# Side-chain changes in a nanobody against a MarR family regulator

The target is a MarR family transcriptional regulator from Pseudomonadota.

Target sequence: MPPKHNPLKLNPLQMKTLVLFQELARHPESSSPLDSGDVFLSQLPHPHGNHFHVGHKVALSKDASGLTNQAVWTVLERKGLIKASFPVAVTLTAAGIAYDTGIADQILHGSDH

Starting nanobody binder, numbered sequentially along the chain: EVQLVESGGGVVQPGGSLRLSCAASGFTIERNFMYWYRQAAGIERELIASITPSGTTLYVDSVKGRFTISRDNSENTMYLQMNSLRAEDTGLYYCATFLRRRGYARQVWGQGTLVTVSS

Co-folded model of the target and the binder:
């Protein structure tokens, strides 16, 4: 059977927020990869206008409201996808890095259409 | 050799104040993100505050408004001013940074300094 997307049944804002953390974790200027395989993030974007850059990708600011939503971080931590120090930093766990939301292509766009 | 040494911990009553120091050697605190963590008995270390190379500070809600991080770049030393201390602030306080080695960031810690808030 094919793998199922979103097996922990995250809501849309939780999924969007995790997608943004995952893209930041792939960008060396914004991440600190650890020996454990976890990735520490302390340079979180502060979106201005209608869109913003996440590495070489672009995201809509409307999809980023979870970055400042403590309840979103709490759920992602409870489900084992991050370790949260809201609003200072987040660490993506191996589970968080590997999690398939099914929506990454809907949230992250190339900077050149 | 990279080293972080915390000092300034002690015993204080609720509502009291302490100032912690974090003396760094082997690297320049001005160029690095610097962090304060604390650890209560039986709990994992908790990140509570950060200062960026540009001097921007961030705090978790449990300490925001009561704790102030600062640094003296000429002394290569970071500080944590802790006011309005509560019993739940009791714990071992660490300063930390990440230094890059061989493609990985390694977290560097001090030995910690103990803060006890009790009546």
């Amino acid at each position: 059977m094919p793998p199922k997307h979103n097996p922990l049944k995250l809501n849309p804002l939780q999924m969007k927020t995790l997608v943004l953390f995952q893209e930041l974790a792939r960008h060396p200027e914004s991440s600190s990869p650890l020996d454990s395989g976890d990735v520490f993030l302390s340079q979180l974007p502060h979106p201005h206008g209608n869109h913003f850059h996440v590495g070489h990708k672009v995201a809509l600011s409307k999809d980023a409201s979870g970055l400042t939503n403590q309840a979103v971080w709490t759920v992602l931590e409870r489900k084992g996808l991050i370790k949260a120090s809201f609003p200072v930093a987040v660490t993506l766990t191996a589970a968080g890095i590997a999690y398939d939301t099914g929506i990454a292509d809907q949230i992250l766009h190339g900077s050149d259409h | 050799e990279v080293q972080l040494v915390e000092s300034g911990g002690g015993v204080v009553q609720p509502g009291g104040s302490l100032r912690l120091s974090c003396a760094a050697s082997g690297f320049t605190i001005e160029r690095n993100f610097m962090y304060w963590y604390r650890q209560a008995a039986g709990i994992e270390r908790e990140l509570i505050a950060s200062i960026t190379p540009s001097g921007t500070t961030l705090y978790v809600d449990s300490v925001k408004g009561r704790f102030t991080i600062s640094r003296d770049n000429s002394e290569n030393t970071m500080y944590l001013q802790m006011n309005s201390l509560r019993a739940e602030d009791t714990g071992l306080y660490y300063c930390a940074t990440f230094l890059r080695r061989r493609g990985y960031a390694r977290q560097v810690w001090g030995q910690g300094t103990l803060v006890t808030v009790s009546s």

All structures and binding effects here are computed predictions, not measurements.

## Trial 1: Phe33 to Ile, Thr56 to Arg

Q: Does changing the binder's Phe33 to Ile and Thr56 to Arg make the association less stable?

A: No, the predicted association becomes more stable. In CDR1, Ile33 rests against target Gln43, as Phe did. In CDR2, Thr56 had no steady partner, while the longer Arg reaches target His46, packing against it and forming a hydrogen bond. That reach may explain the gain, though neither change is tested alone. This variant becomes the current lead.

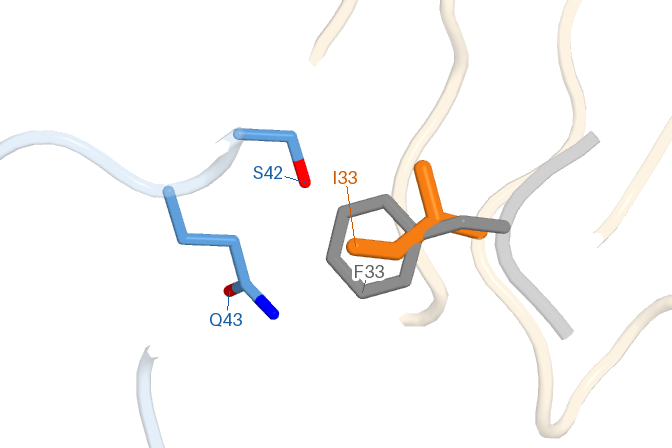
Phe33 to Ile beside target Ser42 and Gln43, with the old side chain gray, the new one orange and target residues blue. Here and below, any dashes link polar atoms that lie close in one sampled model; the text goes by what most predictions agree on, which may be fewer bonds.

## Trial 2: Ile33 to Asn, Tyr35 to Thr

Q: Is Ile33 to Asn with Tyr35 to Thr a gain or a loss for binding?

A: Seemingly a large loss, with no reliable pose predicted. In the current lead, Ile33 meets target Gln43, while CDR1's Tyr35 lies against target Phe40 and Ser42 and hydrogen-bonds to the serine. Thr is probably too short to do the same, though Asn33 may also contribute.

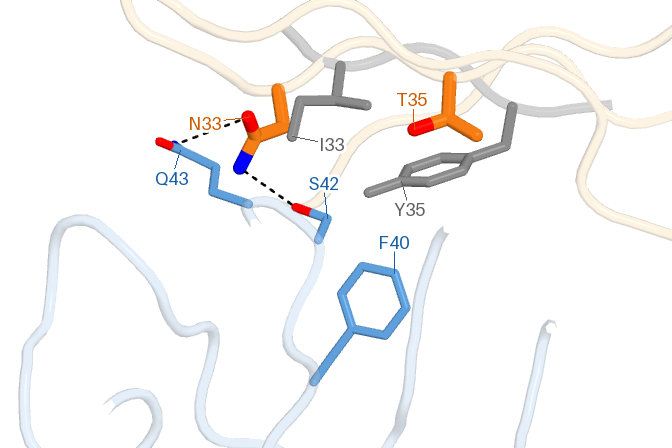
Ile33 to Asn and Tyr35 to Thr, with target Phe40, Ser42 and Gln43.

## Trial 3: Glu30 to Ser

Q: How does Glu30 to Ser change affinity for the target?

A: Predicted affinity stays about the same. Neither residue at this CDR1 position steadily touches the target, which may be why losing the charge matters little. The current lead keeps Glu30.

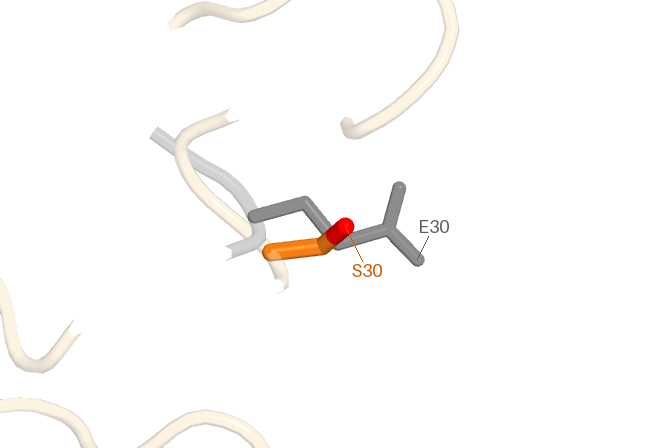
Glu30 to Ser, with no target residue near enough to draw.

## Trial 4: Ile33 to Leu, Tyr35 to Phe

Q: What happens when the binder carries Ile33 to Leu and Tyr35 to Phe?

A: Binding is predicted to deteriorate. Leu33 still meets target Gln43, and Phe35 still covers target Phe40 and Ser42, but without a hydroxyl it cannot hydrogen-bond to the serine. That missing bond is a plausible cause, although leucine's different shape could matter too.

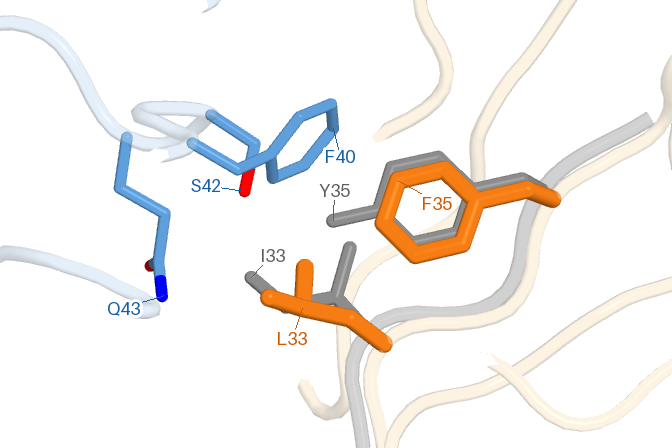
Tyr35 to Phe and Ile33 to Leu, with target Phe40, Ser42 and Gln43.

## Trial 5: Phe98 to Pro, Tyr104 to Arg

Q: What's the likely effect of Phe98 to Pro with Tyr104 to Arg?

A: A large predicted loss in binding, with no dependable placement of the binder. In the current lead's CDR3, Phe98 contacts target Leu34 and Phe40, and Tyr104 contacts target Leu34 and Asp35. Removing both rings probably uncovers this largely hydrophobic patch, and proline may also distort the loop.

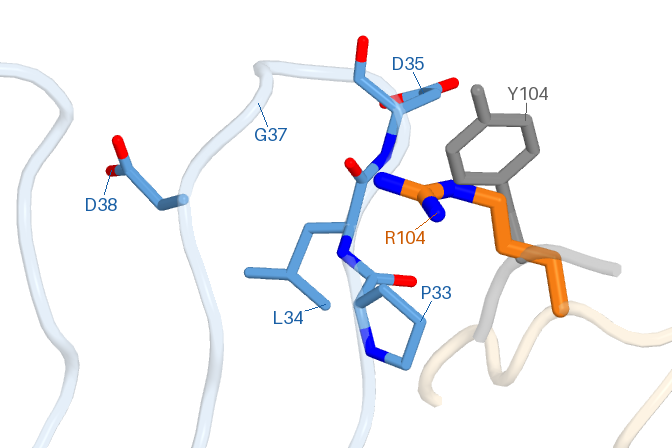
Tyr104 to Arg, laid onto the current lead's pose, near target Pro33, Leu34 and Asp35.

## Trial 6: Phe98 to Met, Gly103 to Asn

Q: Do Phe98 to Met and Gly103 to Asn make the association less stable?

A: No, the modelled association becomes more stable. Met98 keeps the contacts with target Leu34 and Phe40 and adds target Ser32. Asn103, like Gly, only grazes target Pro33, and binder Arg100 loses a hydrogen bond to the backbone of target Ser31. Flexible methionine may fit better than a rigid ring, but its share cannot be separated. Both changes join the current lead.

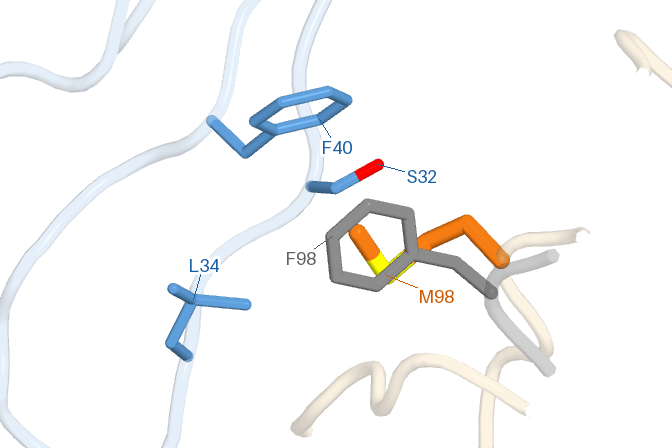
Phe98 to Met, with target Ser32, Leu34 and Phe40.

## Trial 7: Leu58 to Gly

Q: Is Leu58 to Gly a gain or a loss for binding?

A: A loss, according to the prediction. Leu58 in CDR2 nestles against target Val88, which glycine hardly reaches. Losing this hydrophobic contact is the likely cost, and glycine may also loosen the backbone.

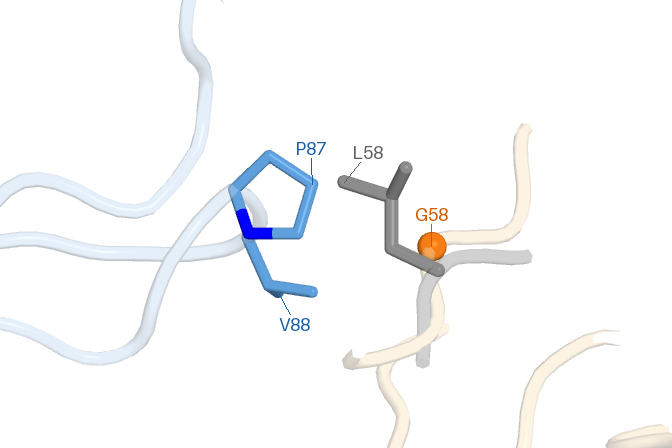
Leu58 to Gly, with target Pro87 and Val88.

## Trial 8: Ile33 to Ser, Tyr104 to Phe

Q: How do Ile33 to Ser and Tyr104 to Phe change affinity?

A: They lower predicted affinity, and the pose shifts. The small Ser33 loses isoleucine's contact with target Gln43, while Phe104 leaves target Leu34 and Asp35 and merely brushes target His46. Either change could cause the shift.

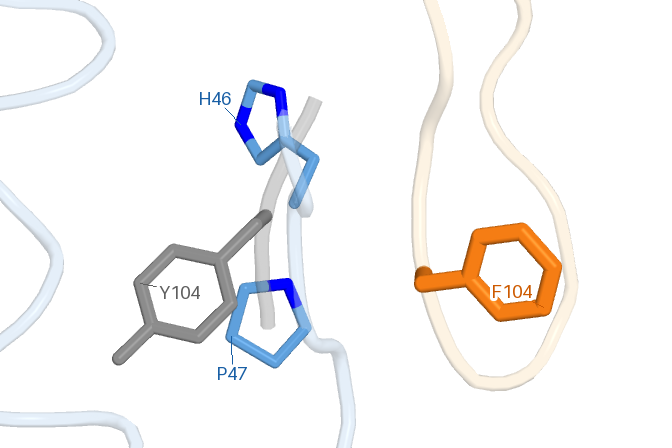
Tyr104 to Phe near target His46 and Pro47, with the old binder laid onto the new pose.

## Trial 9: Arg101 to Ser, Ala105 to Val

Q: What happens when the binder carries Arg101 to Ser and Ala105 to Val?

A: Predicted binding deteriorates sharply, and the pose becomes uncertain. In the current lead's CDR3, Arg101 has no steady partner, but Ala105 sits against target Ser32 and shares a backbone-to-backbone hydrogen bond with target Pro33. Branched valine may crowd this close approach, although Ser101 could also affect the loop.

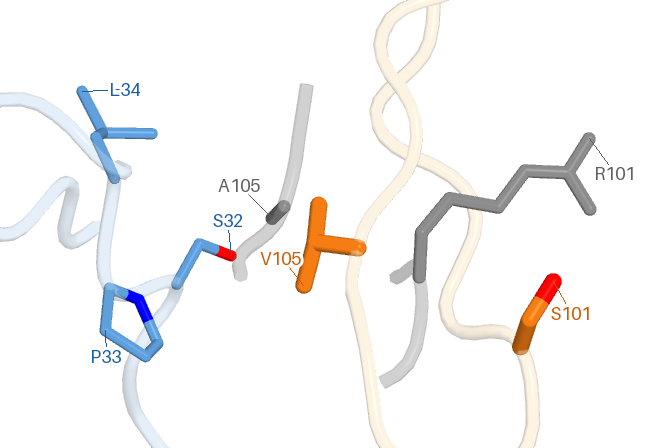
Ala105 to Val and Arg101 to Ser, laid onto the current lead's pose, with target Ser32, Pro33 and Leu34.

## Trial 10: Ser50 to Val

Q: What's the likely effect of Ser50 to Val?

A: A large loss in computed binding. Ser50 in CDR2 scarcely meets target Val88, whereas valine packs against it, and binder Arg100 regains its bond to the backbone of target Ser31. These added contacts do not explain the loss.

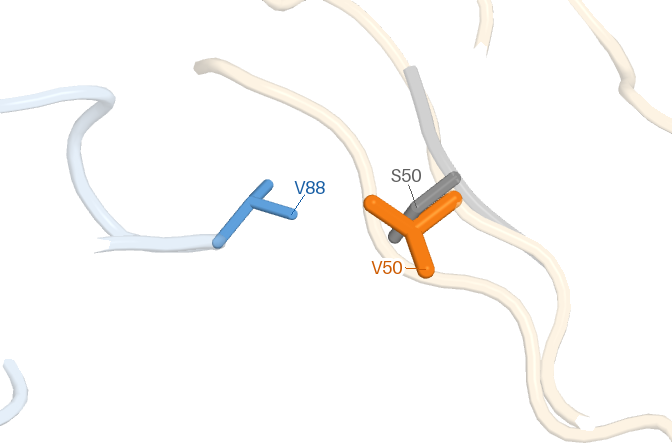
Ser50 to Val, with target Val88.

## Trial 11: Ala105 to Pro

Q: Does Ala105 to Pro make the association less stable?

A: Yes, it is predicted to be far less stable, with no trustworthy pose. Ala105 touches target Ser32 and pairs its backbone with target Pro33. Proline lacks an amide hydrogen and restricts backbone geometry, so it probably disrupts that pairing.

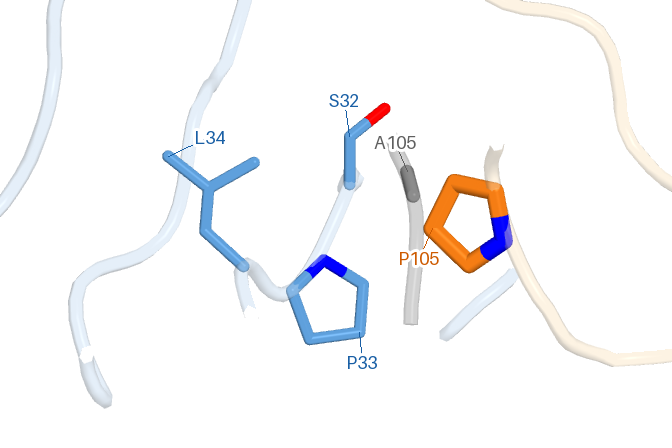
Ala105 to Pro, laid onto the current lead's pose, with target Ser32, Pro33 and Leu34.

## Trial 12: Tyr35 to Ser, Tyr59 to Ile

Q: Is Tyr35 to Ser with Tyr59 to Ile a gain or a loss?

A: Seemingly a large loss in predicted binding, leaving the pose unresolved. Tyr59 in CDR2 only skims target Phe86, Pro87 and Val88. Suspicion therefore falls more on position 35, where serine is unlikely to replace a ring spanning target Phe40 and Ser42, but neither change is isolated.

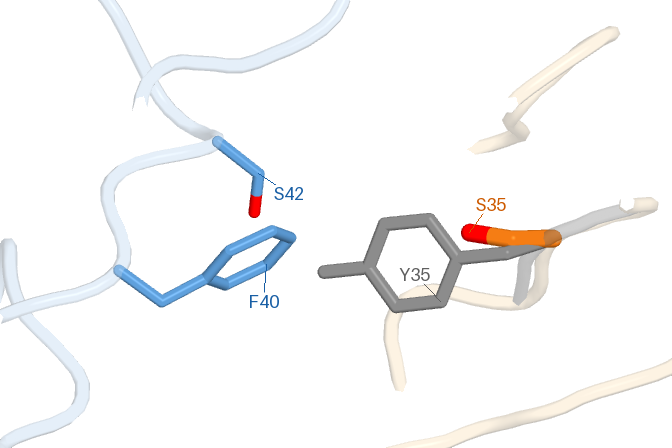
Tyr35 to Ser, laid onto the current lead's pose, with target Phe40 and Ser42.

## Trial 13: Tyr35 to Ile, Ala105 to Met

Q: How do Tyr35 to Ile and Ala105 to Met change affinity?

A: They greatly lower expected affinity, and no convincing pose emerges. Ile35 lacks the ring and hydroxyl that engage target Phe40 and Ser42, while Met105 adds bulk where alanine fits beside target Ser32 and Pro33. Either could be responsible.

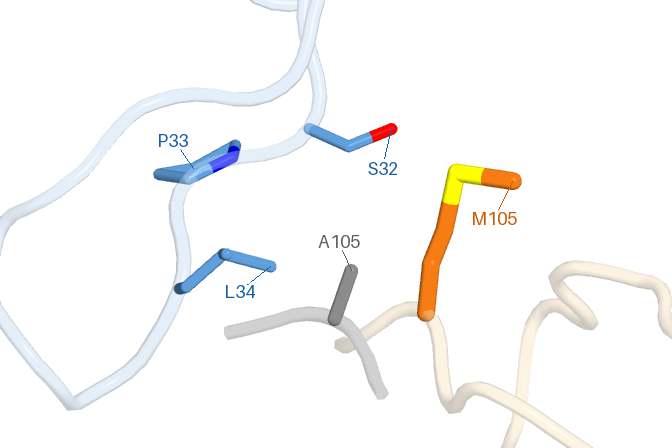
Ala105 to Met, laid onto the current lead's pose, with target Ser32, Pro33 and Leu34.

## Trial 14: Thr52 to Ala

Q: What happens when the binder carries Thr52 to Ala?

A: Predicted binding improves greatly. Thr52 in CDR2 had no steady contact, but alanine packs against target Gln43. Its binder neighbours engage that glutamine too: Ser50 and the Arg56 backbone form hydrogen bonds to it, and Leu58 leans on it. Arg56 gives up its contacts with target His46. The smaller side chain apparently lets CDR2 close around the glutamine, and the change joins the current lead.

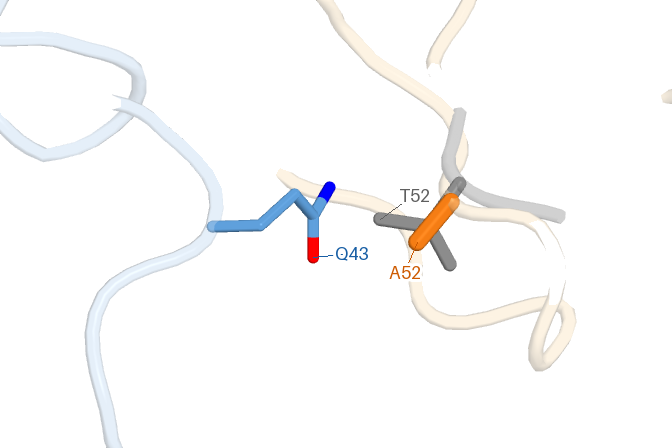
Thr52 to Ala, with target Gln43.

## Trial 15: Ile51 to Gln, Ala105 to Leu

Q: What's the likely effect of Ile51 to Gln with Ala105 to Leu?

A: A large predicted loss in binding, in a different pose. CDR2's position 51 loses its faint contact with target Gln43. Leu105 leaves target Ser32 and Pro33 for target Gln22, Arg26 and Ile97, pairing backbones with the last. Leucine may be too large for the original site, though Gln51 may contribute.

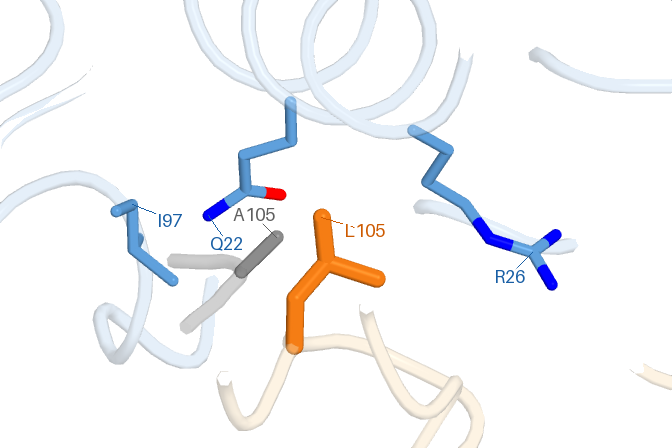
Ala105 to Leu near target Gln22, Arg26 and Ile97, with the old binder laid onto the new pose.

## Trial 16: Ala52 to Leu, Leu58 to Tyr

Q: Do Ala52 to Leu and Leu58 to Tyr make the association less stable?

A: Yes, the modelled association is far less stable, with no reliable pose. Ala52 and Leu58 both touch target Gln43, and Leu58 also meets target Val88. Enlarging both probably overfills the space around the glutamine.

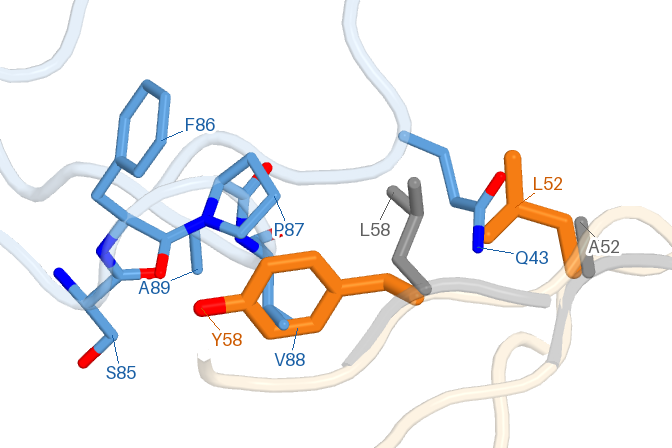
Leu58 to Tyr and Ala52 to Leu, laid onto the current lead's pose, with target Gln43 and Ser85 through Ala89.

## Trial 17: Arg56 to Tyr, Tyr104 to Leu

Q: Is Arg56 to Tyr with Tyr104 to Leu a gain or a loss?

A: A large loss in predicted binding. Tyr56 rests on target His46 but lacks Arg56's hydrogen bonds to target Gln43 and the backbone of target Leu44. Leu104 trades target Leu34 and Asp35 for Pro33. Binder Leu58 and Met98 also lose target Gln43 and Ser32, respectively, suggesting that both loops sit less snugly.

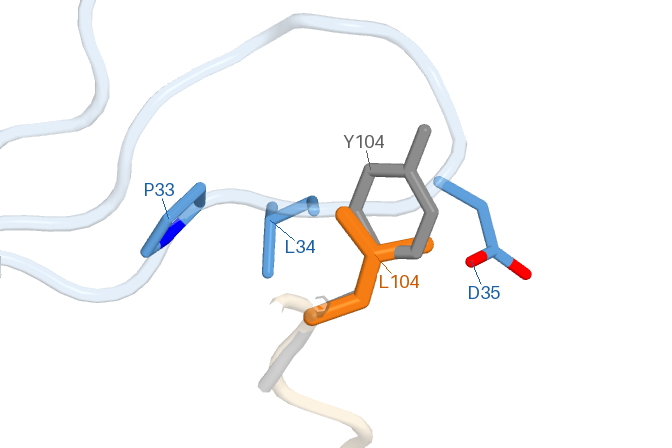
Tyr104 to Leu, with target Pro33, Leu34 and Asp35.

## Trial 18: Leu58 to Asn, Tyr104 to Arg

Q: How do Leu58 to Asn and Tyr104 to Arg change affinity?

A: They sharply lower predicted affinity. Asn58 keeps target Val88, but target Gln43 loses its packing with binder positions 52 and 58 and its bonds to binder Ser50 and Arg56. Arg104 settles on target Pro33 instead of Leu34 and the oppositely charged Asp35. Either disruption may account for the loss.

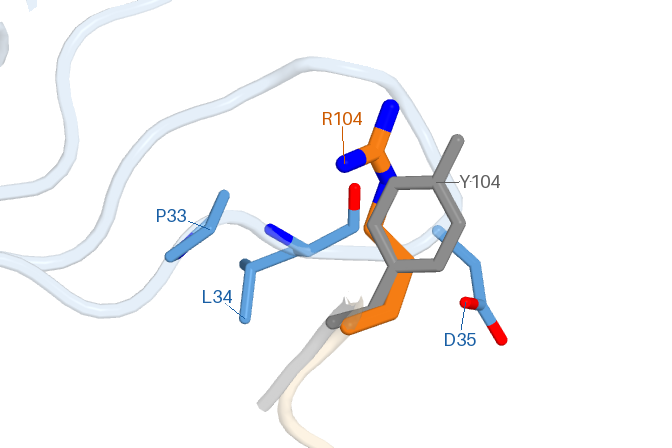
Tyr104 to Arg, with target Pro33, Leu34 and Asp35.

## What this target wants from a binder

The best design comes from trial 14 and is predicted to bind far better than the start. It carries Phe33 to Ile, Thr52 to Ala, Thr56 to Arg, Phe98 to Met and Gly103 to Asn.

Final sequence: EVQLVESGGGVVQPGGSLRLSCAASGFTIERNIMYWYRQAAGIERELIASIAPSGRTLYVDSVKGRFTISRDNSENTMYLQMNSLRAEDTGLYYCATMLRRRNYARQVWGQGTLVTVSS

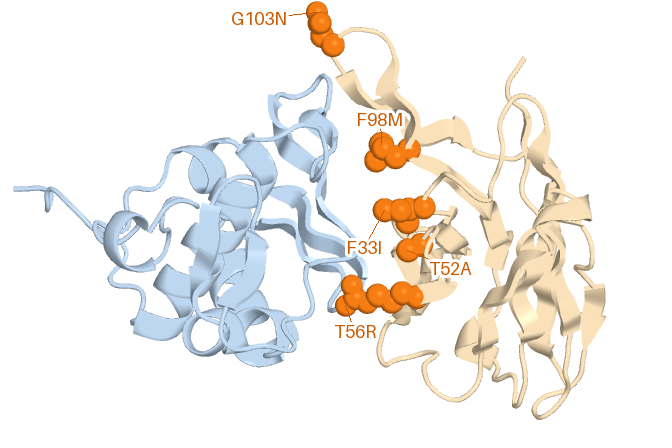
The final complex, with the target pale blue, the binder pale orange and side chains that differ from the start as orange spheres.

The predictions favor a close fit around target Gln43: a small Ala52, aliphatic Ile33 and Leu58, and hydrogen bonds from Ser50 and the backbone of Arg56, whose side chain reaches the backbone of target Leu44. Binder Leu58 and framework Leu47 cover target Val88.

They also favor Tyr35, offering both ring and hydroxyl at target Phe40 and Ser42. In CDR3, they favor flexible, hydrophobic Met98 against target Ser32, Leu34 and Phe40, Tyr104 over target Leu34 and Asp35, and a small Ala105 pairing backbones with target Pro33.

They argue against Val50, Gly58 and Pro105 in the binder, each tested alone. Less directly, paired changes argue against added bulk at positions 52 and 105 and against replacing Tyr35 or Tyr104.